# Side-chain replacements in an antibody Fv against a Mclasvirinae helix-turn-helix protein

The target is a helix-turn-helix DNA binding domain protein from Mclasvirinae.

Target sequence: MSEQCWGGTLSSDGRIQVLENELAEARARANNAERKLAAVIDLVDRWMRDYGPGTRTEEILGPQKVSVAFVHRSIKETANDA

Starting Fv, numbered sequentially along each chain: VH: QVQLQESGPGLVKPSETLSLTCTVSGFPVSFYIHHWVRQAPGKGLEWLGVILIGGNTIYNTPFTSRLTISVDTSKNQFSLKLSSVTAADTAVYYCARLDQEAMDHWGQGTLVTVSS VL: EIVLTQSPDFQSVTPKEKVTITCRASQSISTYLHWYQQKPDQSPKLLIKHASTLESGIPSRFSGSGSGTDFTLTINSLEAEDAATYYCQQFSSAPETFGQGTKLEIK

This is the structural model for those sequences.
């Protein structure tokens, strides 16, 4: 049985090329998603480090109070810019 | 490139309101705490106040009745209004970003003269 | 409010010499003190954070030390481009305050 049935009438080399292209696309999507996630985590980590409980900034300027809408916009902007 | 730049009128009449805008680029204005600082000619630096994450403000005591700091996230700007100005308010005005508890980036400054 | 007193107010120095500027706080501020440089007709530039941490891009001839009430900025082997006014600033309590400045003039 020829492997050509898996991608229509593709040879074994043709099937390998299709799979390699699909793998490259999946890796690109994964890399993009990981970059966006890392950017959002870095933002929140920076906010906690700089403004969170126990920081000097919180001590002298008070806790940073934000709306849910602000958080939603901030996450989406950070991910989209990454 | 992280950049801040002040803009506004260089001449303001006594008793009127001084209004300045700081345009920031390279980062979202709302993600950092921002300062206004001024310097009278030949004098030192004076902290005016700060706008916090989320838009709350803290003003230096002498300015609490005259100073308003606000943010416009759609324009990536924050602003200063100082009402009832006198000649004592003549200064170079700076905006600055707070990062790691220090003002790591400053605008180039704009001179505002209060004169008739 | 915390008063920061710098010394000296003014100093004229020769290139290549070591310069020491002091900043004394009216009460303990731990290490929450920063140093800024302001060249003529320019905005302030952050040099040192938290008494001793050199900001990225600042030449290694600059250093800071101290904690509590007494702080020192040192410029080792002064360069002509270091002619400026230097300010300390505290981030220990509101209101944030600056020292009165130290003007360095190079001969």
């Amino acid at each position: 049985m020829s492997e050509q049935c898996w991608g229509g009438t593709l040879s074994s080399d043709g099937r390998i090329q299709v799979l390699e292209n699909e793998l490259a696309e999946a890796r690109a999507r994964a890399n993009n998603a990981e970059r966006k996630l890392a950017a959002v985590i870095d933002l929140v980590d920076r906010w906690m480090r700089d403004y969170g409980p126990g920081t000097r900034t919180e001590e002298i300027l008070g806790p940073q109070k934000v709306s849910v809408a602000f958080v939603h916009r901030s996450i989406k902007e950070t991910a989209n810019d990454a | 490139q992280v950049q801040l730049q002040e803009s506004g009128p260089g001449l303001v009449k006594p008793s009127e309101t001084l209004s300045l805008t700081c345009t920031v680029s390279g980062f979202p204005v709302s993600f950092y705490i921002h300062h206004w600082v001024r310097q009278a000619p030949g004098k030192g630096l004076e902290w005016l106040g700060v706008i916090l994450i989320g838009g709350n403000t803290i003003y230096n005591t002498p300015f609490t009745s005259r100073l308003t700091i606000s943010v416009d996230t759609s324009k990536n700007q924050f602003s200063l209004k100082l009402s009832s100005v006198t000649a004592a308010d003549t200064a170079v005005y700076y905006c600055a970003r707070l990062d790691q508890e220090a003002m790591d980036h400053w605008g180039q400054g704009t001179l505002v003269t209060v004169s008739s | 409010e915390i008063v920061l007193t710098q010394s000296p107010d003014f100093q004229s120095v020769t290139p290549k010499e070591k310069v020491t500027i002091t900043c004394r706080a009216s009460q303990s501020i731990s290490t929450y003190l920063h140093w800024y440089q302001q060249k003529p007709d320019q905005s302030p530039k952050l040099l040192i954070k938290h008494a001793s941490t050199l900001e990225s891009g600042i030449p290694s001839r600059f250093s800071g030390s101290g904690s509590g009430t007494d702080f020192t900025l040192t410029i080792n082997s002064l360069e002509a481009e270091d002619a400026a006014t230097y300010y300390c600033q505290q981030f220990s309590s509101a209101p944030e305050t600056f020292g009165q400045g130290t003007k360095l003039e190079i001969k």

All structures here are generated by a model, and the effects on binding are predicted from those interfaces rather than measured.

## The surface around target R56 and T57

The first candidate makes the replacement VL F91M in the starting Fv, the initial parent sequence. This CDR-L3 phenylalanine rests against target R56, T57 and I60. The calculation disfavors methionine, so the phenylalanine stays. The new side chain cannot be placed reliably, but a flexible chain may cover these residues less well than a broad ring.

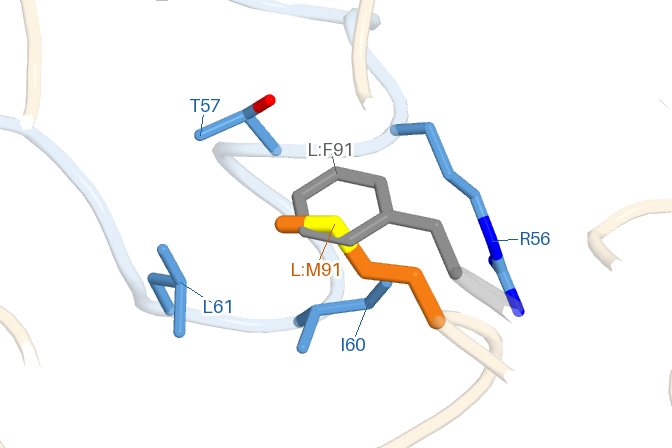
VL F91M beside target R56, T57, I60 and L61, with the old side chain in gray, the new one in orange and target residues in blue. Throughout, dashed lines are the polar contacts of just the one model drawn; some don't hold up in repeat predictions, and the text doesn't count them.

VH L98I alters a CDR-H3 leucine that only grazes target Y51 and T57. The candidate ranks lower and is set aside. Its geometry is too uncertain for contacts to explain the result, though branching next to the backbone may suit this loop poorly.

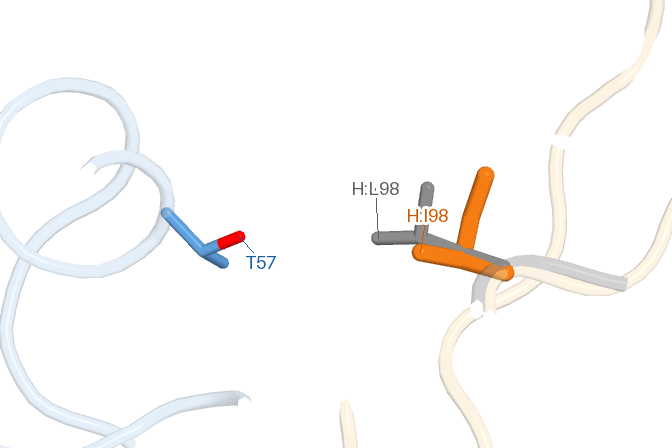
VH L98I near target T57.

In CDR-L3, VL S92E replaces a serine whose backbone forms a hydrogen bond with target R56. The ranking is essentially unchanged, and serine is retained. Glutamate keeps the backbone bond and adds a salt bridge to the same arginine. The cost of stripping water from both charges may cancel their attraction.

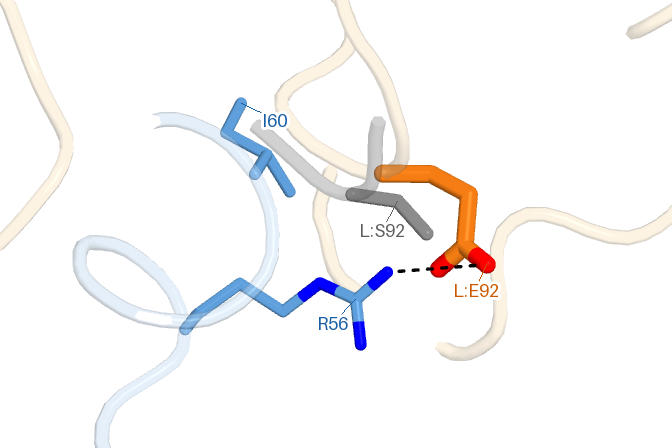
VL S92E with target R56 and I60.

VL Y32Q exchanges the CDR-L1 tyrosine that lies against target R56 for glutamine. The replacement is predicted to destabilize the complex and is not kept. No dependable placement emerges for glutamine. Aromatic rings pair well with the flat, positively charged end of arginine, so losing the ring is a plausible cause.

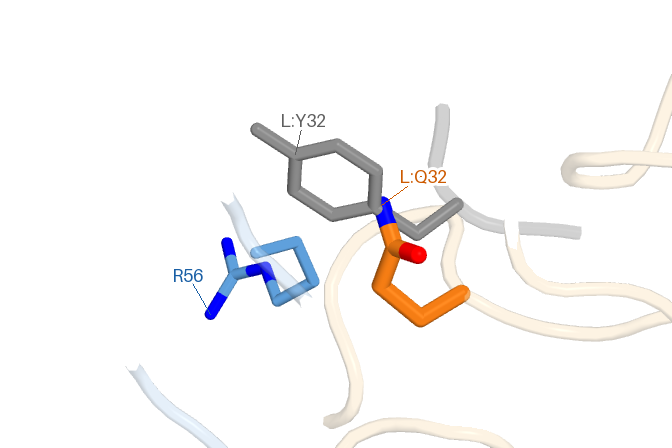
VL Y32Q next to target R56.

## The patch around target Y51, L61 and Q64

VH I53L moves a side-chain branch in CDR-H2, where isoleucine contacts target Y51, Q64 and F70 and makes a backbone hydrogen bond to Q64. The calculation favors this candidate, which becomes the parent sequence. Leucine preserves the interactions with target Y51 and Q64 but trades F70 for W47, while VH I33 gains contact with target Q64. Because the two side chains are isomers, the benefit probably comes from a shape better matched to this aromatic patch.

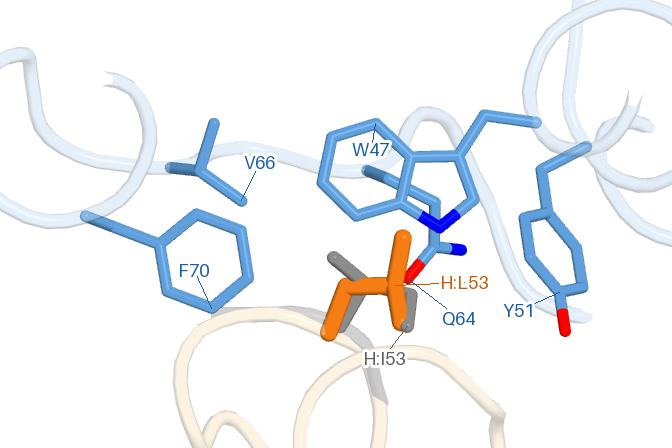
VH I53L among target W47, Y51, Q64, V66 and F70.

VL A94L enlarges a CDR-L3 alanine that scarcely reaches target I60. The replacement is predicted to stabilize the complex and is carried forward with VH I53L. Leucine lies against both I60 and L61 of the target, and VH E101 gains a hydrogen bond to the backbone of target T57. The longer side chain likely buries nonpolar surface that alanine leaves uncovered.

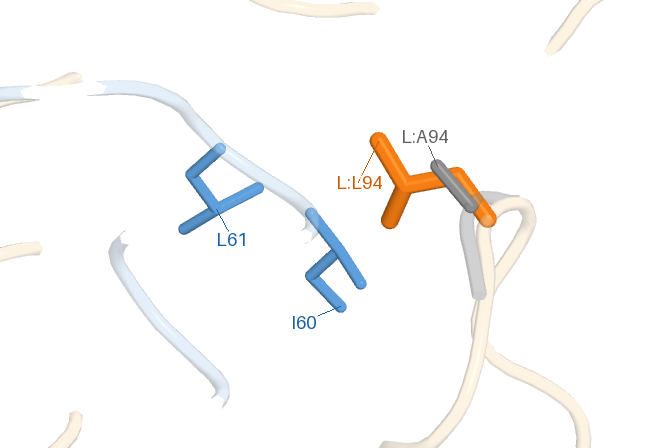
VL A94L beside target I60 and L61.

## The CDR-H3 and CDR-H2 loops

VH E101H replaces a CDR-H3 glutamate that leans on target R56 and hydrogen-bonds to the backbone of R56 and T57. This candidate is expected to be a weaker binder, so glutamate remains. Histidine touches target D50 and R56 and bonds to T57, and VL Y32 gains a hydrogen bond to target R56. These additions apparently fail to make up for a carboxylate, which is well suited to accepting bonds from backbone amides near an arginine.

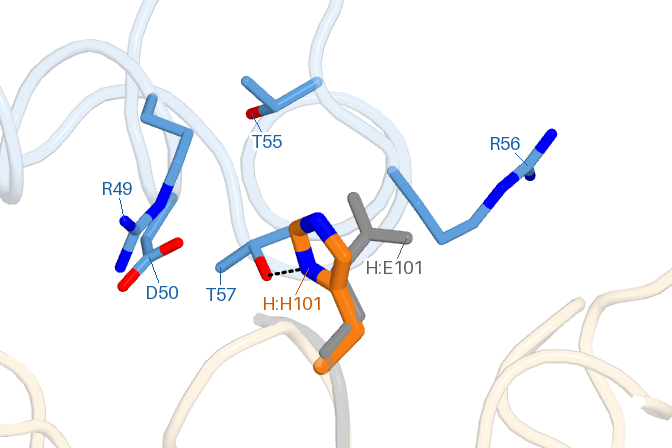
VH E101H with target R49, D50, T55, R56 and T57.

VH L52W puts tryptophan in place of a CDR-H2 leucine that sits against target L61. It is computed to be strongly unfavorable and is dropped. Tryptophan touches target Q64 as well as L61, VH V50 reaches target L61, and VH F31 gains a backbone hydrogen bond to target R46. The added contacts do not explain so large a decline. One possibility is that the bulky ring fits only with strain.

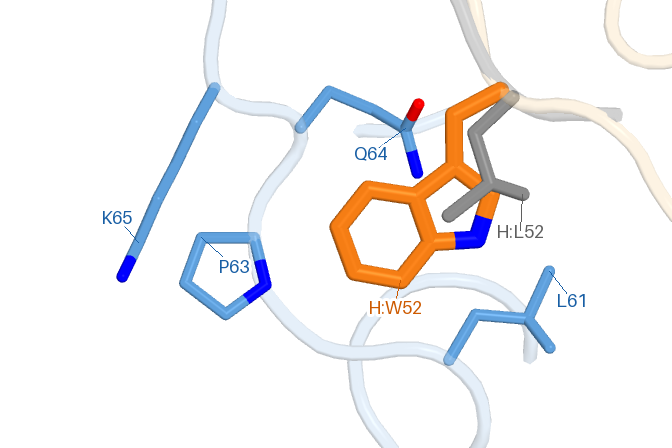
VH L52W near target L61, P63, Q64 and K65.

VH L98E introduces a charge at the leucine that brushes target Y51 and T57. The candidate ranks below the parent sequence, which is retained. Glutamate forms a hydrogen bond to target T57 and a backbone bond to Y51, and VH V50 meets target L61. However, VH I33 loses contact with target L61 and Q64, and VL F91 with target T57. Partial burial of a charge and disturbed packing may outweigh the new bonds. Since isoleucine also ranks lower, leucine's shape seems to matter along with its nonpolar character.

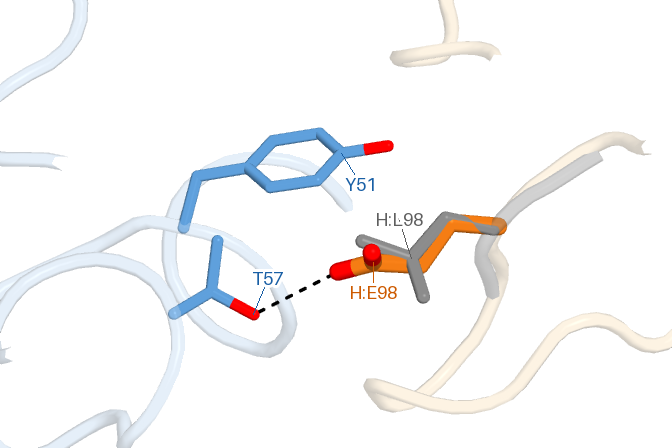
VH L98E beside target Y51 and T57.

## Contacts with target R56 and L61

VL S92N places an amide at the serine whose backbone bonds to target R56. The calculation shows no clear preference, and the parent sequence stands. Asparagine keeps that bond and adds another to the arginine through its side chain. As with glutamate, the extra polar interaction may do little more than replace bonds to water.

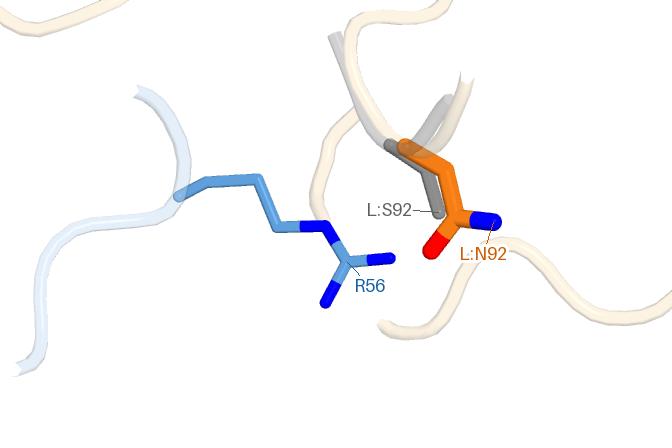
VL S92N next to target R56.

VH I58W enlarges a CDR-H2 isoleucine in contact with target L61. Predicted stability is about the same, and the replacement is not adopted. Tryptophan still touches target L61, but VH I33 loses its contacts with target L61 and Q64. The position seems to have room for a ring, although any benefit may be offset by the packing lost nearby.

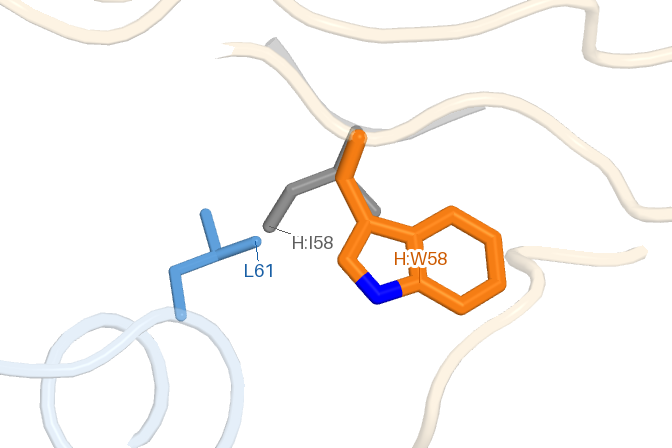
VH I58W beside target L61.

## The target helix from R46 to Y51

VH Y32F removes the hydroxyl from a CDR-H1 tyrosine that, in the current parent sequence, both lies against target R46 and hydrogen-bonds to it. The two sequences rank about equally, and tyrosine stays. Phenylalanine maintains the ring contact without the hydrogen bond, suggesting that the hydroxyl contributes little in this setting.

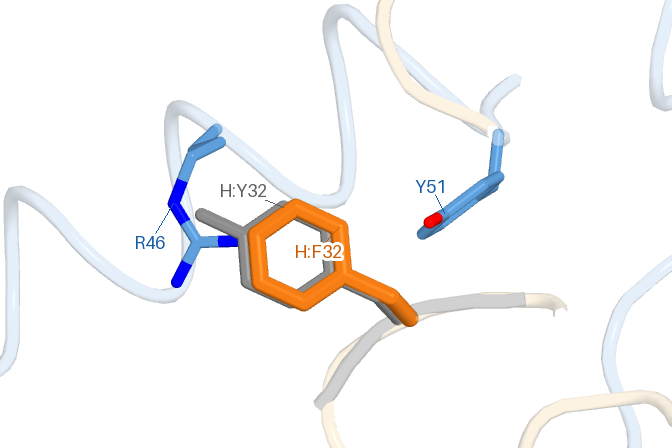
VH Y32F with target R46 and Y51.

VH I33L changes the adjacent isoleucine, which contacts target Y51, L61 and Q64 and has a backbone hydrogen bond to Y51. The replacement is computed to be roughly neutral and is not carried forward. Leucine still touches target Y51 and Q64 but gives up L61 and the backbone bond, and VH Y32 loses its bond to target R46. In return, VH V50 reaches target L61 and VH F31 makes a backbone bond to target R46. The gains and losses plausibly balance.

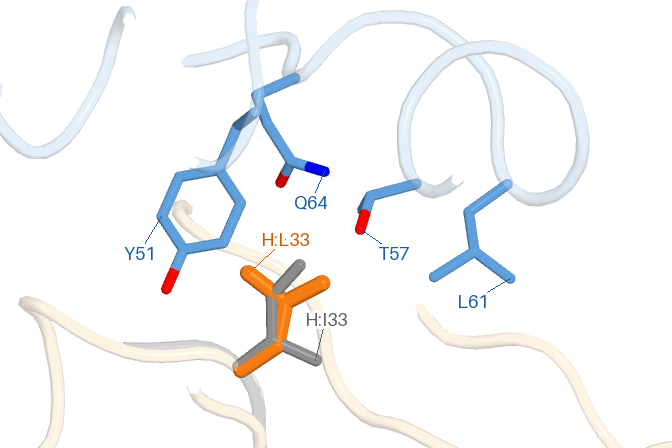
VH I33L among target Y51, T57, L61 and Q64.

VH D99T replaces a CDR-H3 aspartate that forms a salt bridge with target R49 while lying close to the negatively charged target D50. The candidate is expected to be a stronger binder and becomes the parent sequence. Threonine rests against target D50, and VH L98 gains a backbone hydrogen bond to target Y51. The salt bridge disappears, as do the packing of VH S30 against target F70, that of VH Y32 against target R46, and the bond from VH E101 to the target T57 backbone. Relief of charge repulsion, perhaps helped by the new backbone bond, appears to outweigh these losses.

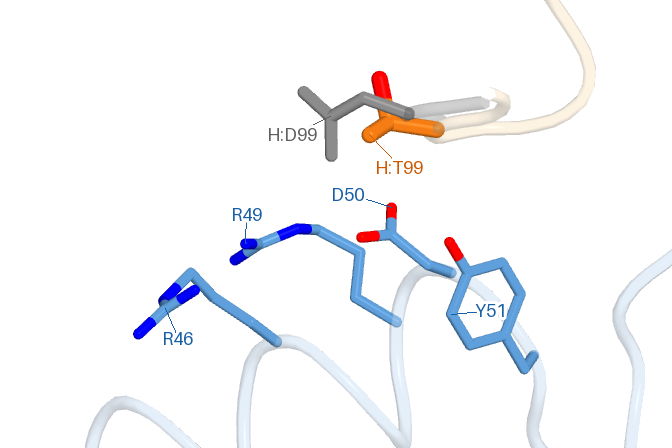
VH D99T near target R46, R49, D50 and Y51.

## The target segment from R56 to Q64

VL S92N is now made in the parent sequence containing VH D99T, where serine bonds to target R56 through both backbone and side chain. The ranking again hardly moves, and serine is kept. Asparagine reproduces both interactions, so it probably offers nothing that serine lacks.

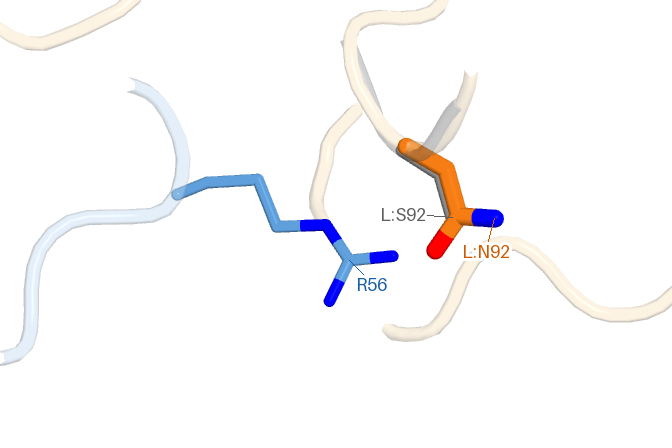
VL S92N with target R56.

VH L52Y substitutes tyrosine for the leucine resting on target L61. This replacement is disfavored by the calculation, leaving leucine in place. Tyrosine contacts target L61 and Q64 and hydrogen-bonds to the L61 backbone, so the contacts alone do not account for the outcome. Together with the larger penalty for tryptophan, the result suggests a site that accommodates bulky rings poorly.

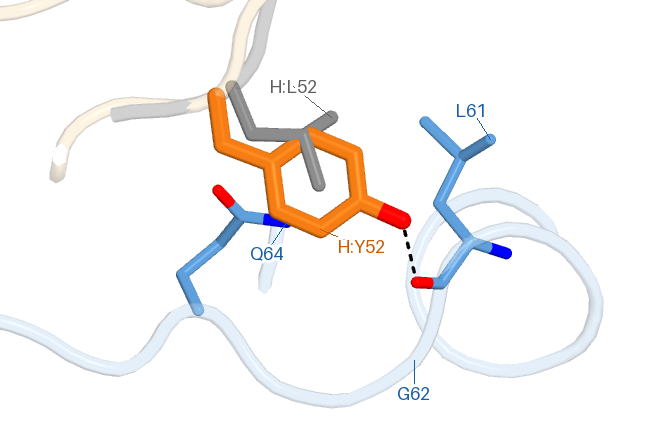
VH L52Y beside target L61, G62 and Q64.

VH I33L is also repeated alongside VH D99T, with isoleucine still touching target Y51, L61 and Q64 and making its backbone bond to Y51. Predicted binding is much the same, and isoleucine remains. This time leucine keeps the backbone bond and loses only the contact with target L61. That contact may be dispensable because other binder side chains also cover this residue.

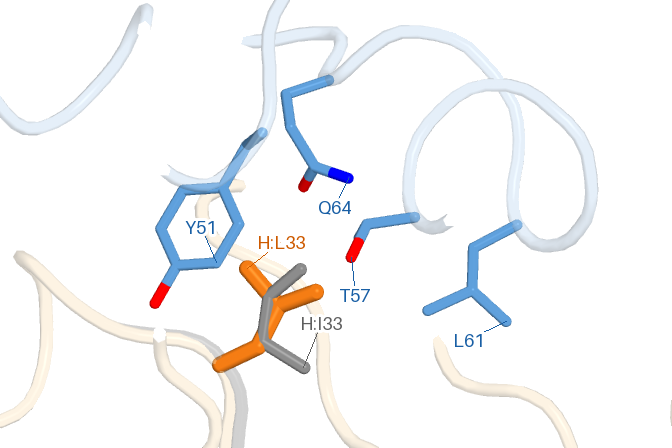
VH I33L with target Y51, T57, L61 and Q64.

## The interface as a whole

The best design overall carries VH I53L + VH D99T + VL A94L. It ranks far higher than the starting Fv, and its interface is predicted with confidence.

Final sequence: VH: QVQLQESGPGLVKPSETLSLTCTVSGFPVSFYIHHWVRQAPGKGLEWLGVILLGGNTIYNTPFTSRLTISVDTSKNQFSLKLSSVTAADTAVYYCARLTQEAMDHWGQGTLVTVSS VL: EIVLTQSPDFQSVTPKEKVTITCRASQSISTYLHWYQQKPDQSPKLLIKHASTLESGIPSRFSGSGSGTDFTLTINSLEAEDAATYYCQQFSSLPETFGQGTKLEIK

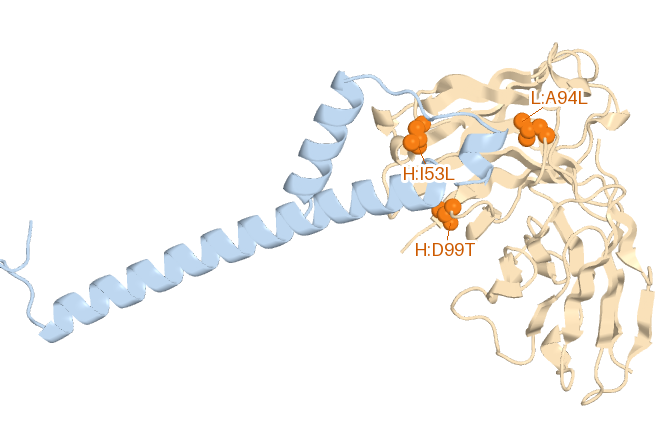
The final complex, with the target in pale blue, the binder in pale orange and the side chains of VH I53L + VH D99T + VL A94L as orange spheres.

The predictions favor a binder that covers the target's nonpolar surface with side chains of matching size and shape. VH F31, which is never varied, lies against target L43, W47 and S74. Leucine is preferred to isoleucine at VH 53, where it meets target W47, Y51 and Q64, whereas either serves at VH 33. Target I60 and L61 favor leucine over alanine at VL 94. Target L61 is also covered by VH L52 and VH I58, of which only the latter tolerates tryptophan.

Around target R56, the calculation prefers aromatic rings at VL 32 and VL 91, with a glutamate at VH 101 to bond to the target backbone. Beside target D50 and Y51, it prefers a small, neutral threonine at VH 99 and leucine at VH 98. VL 92 accepts serine, asparagine or glutamate, and VH 32 accepts tyrosine or phenylalanine.

The features to avoid, on these predictions, are an aspartate next to target D50, a large ring at VH 52, glutamate or isoleucine at VH 98, and loss of the rings or carboxylate around target R56. Extra hydrogen bonds and salt bridges do not reliably raise the ranking, and the favored replacements are those that appear to improve nonpolar fit or remove a repulsion.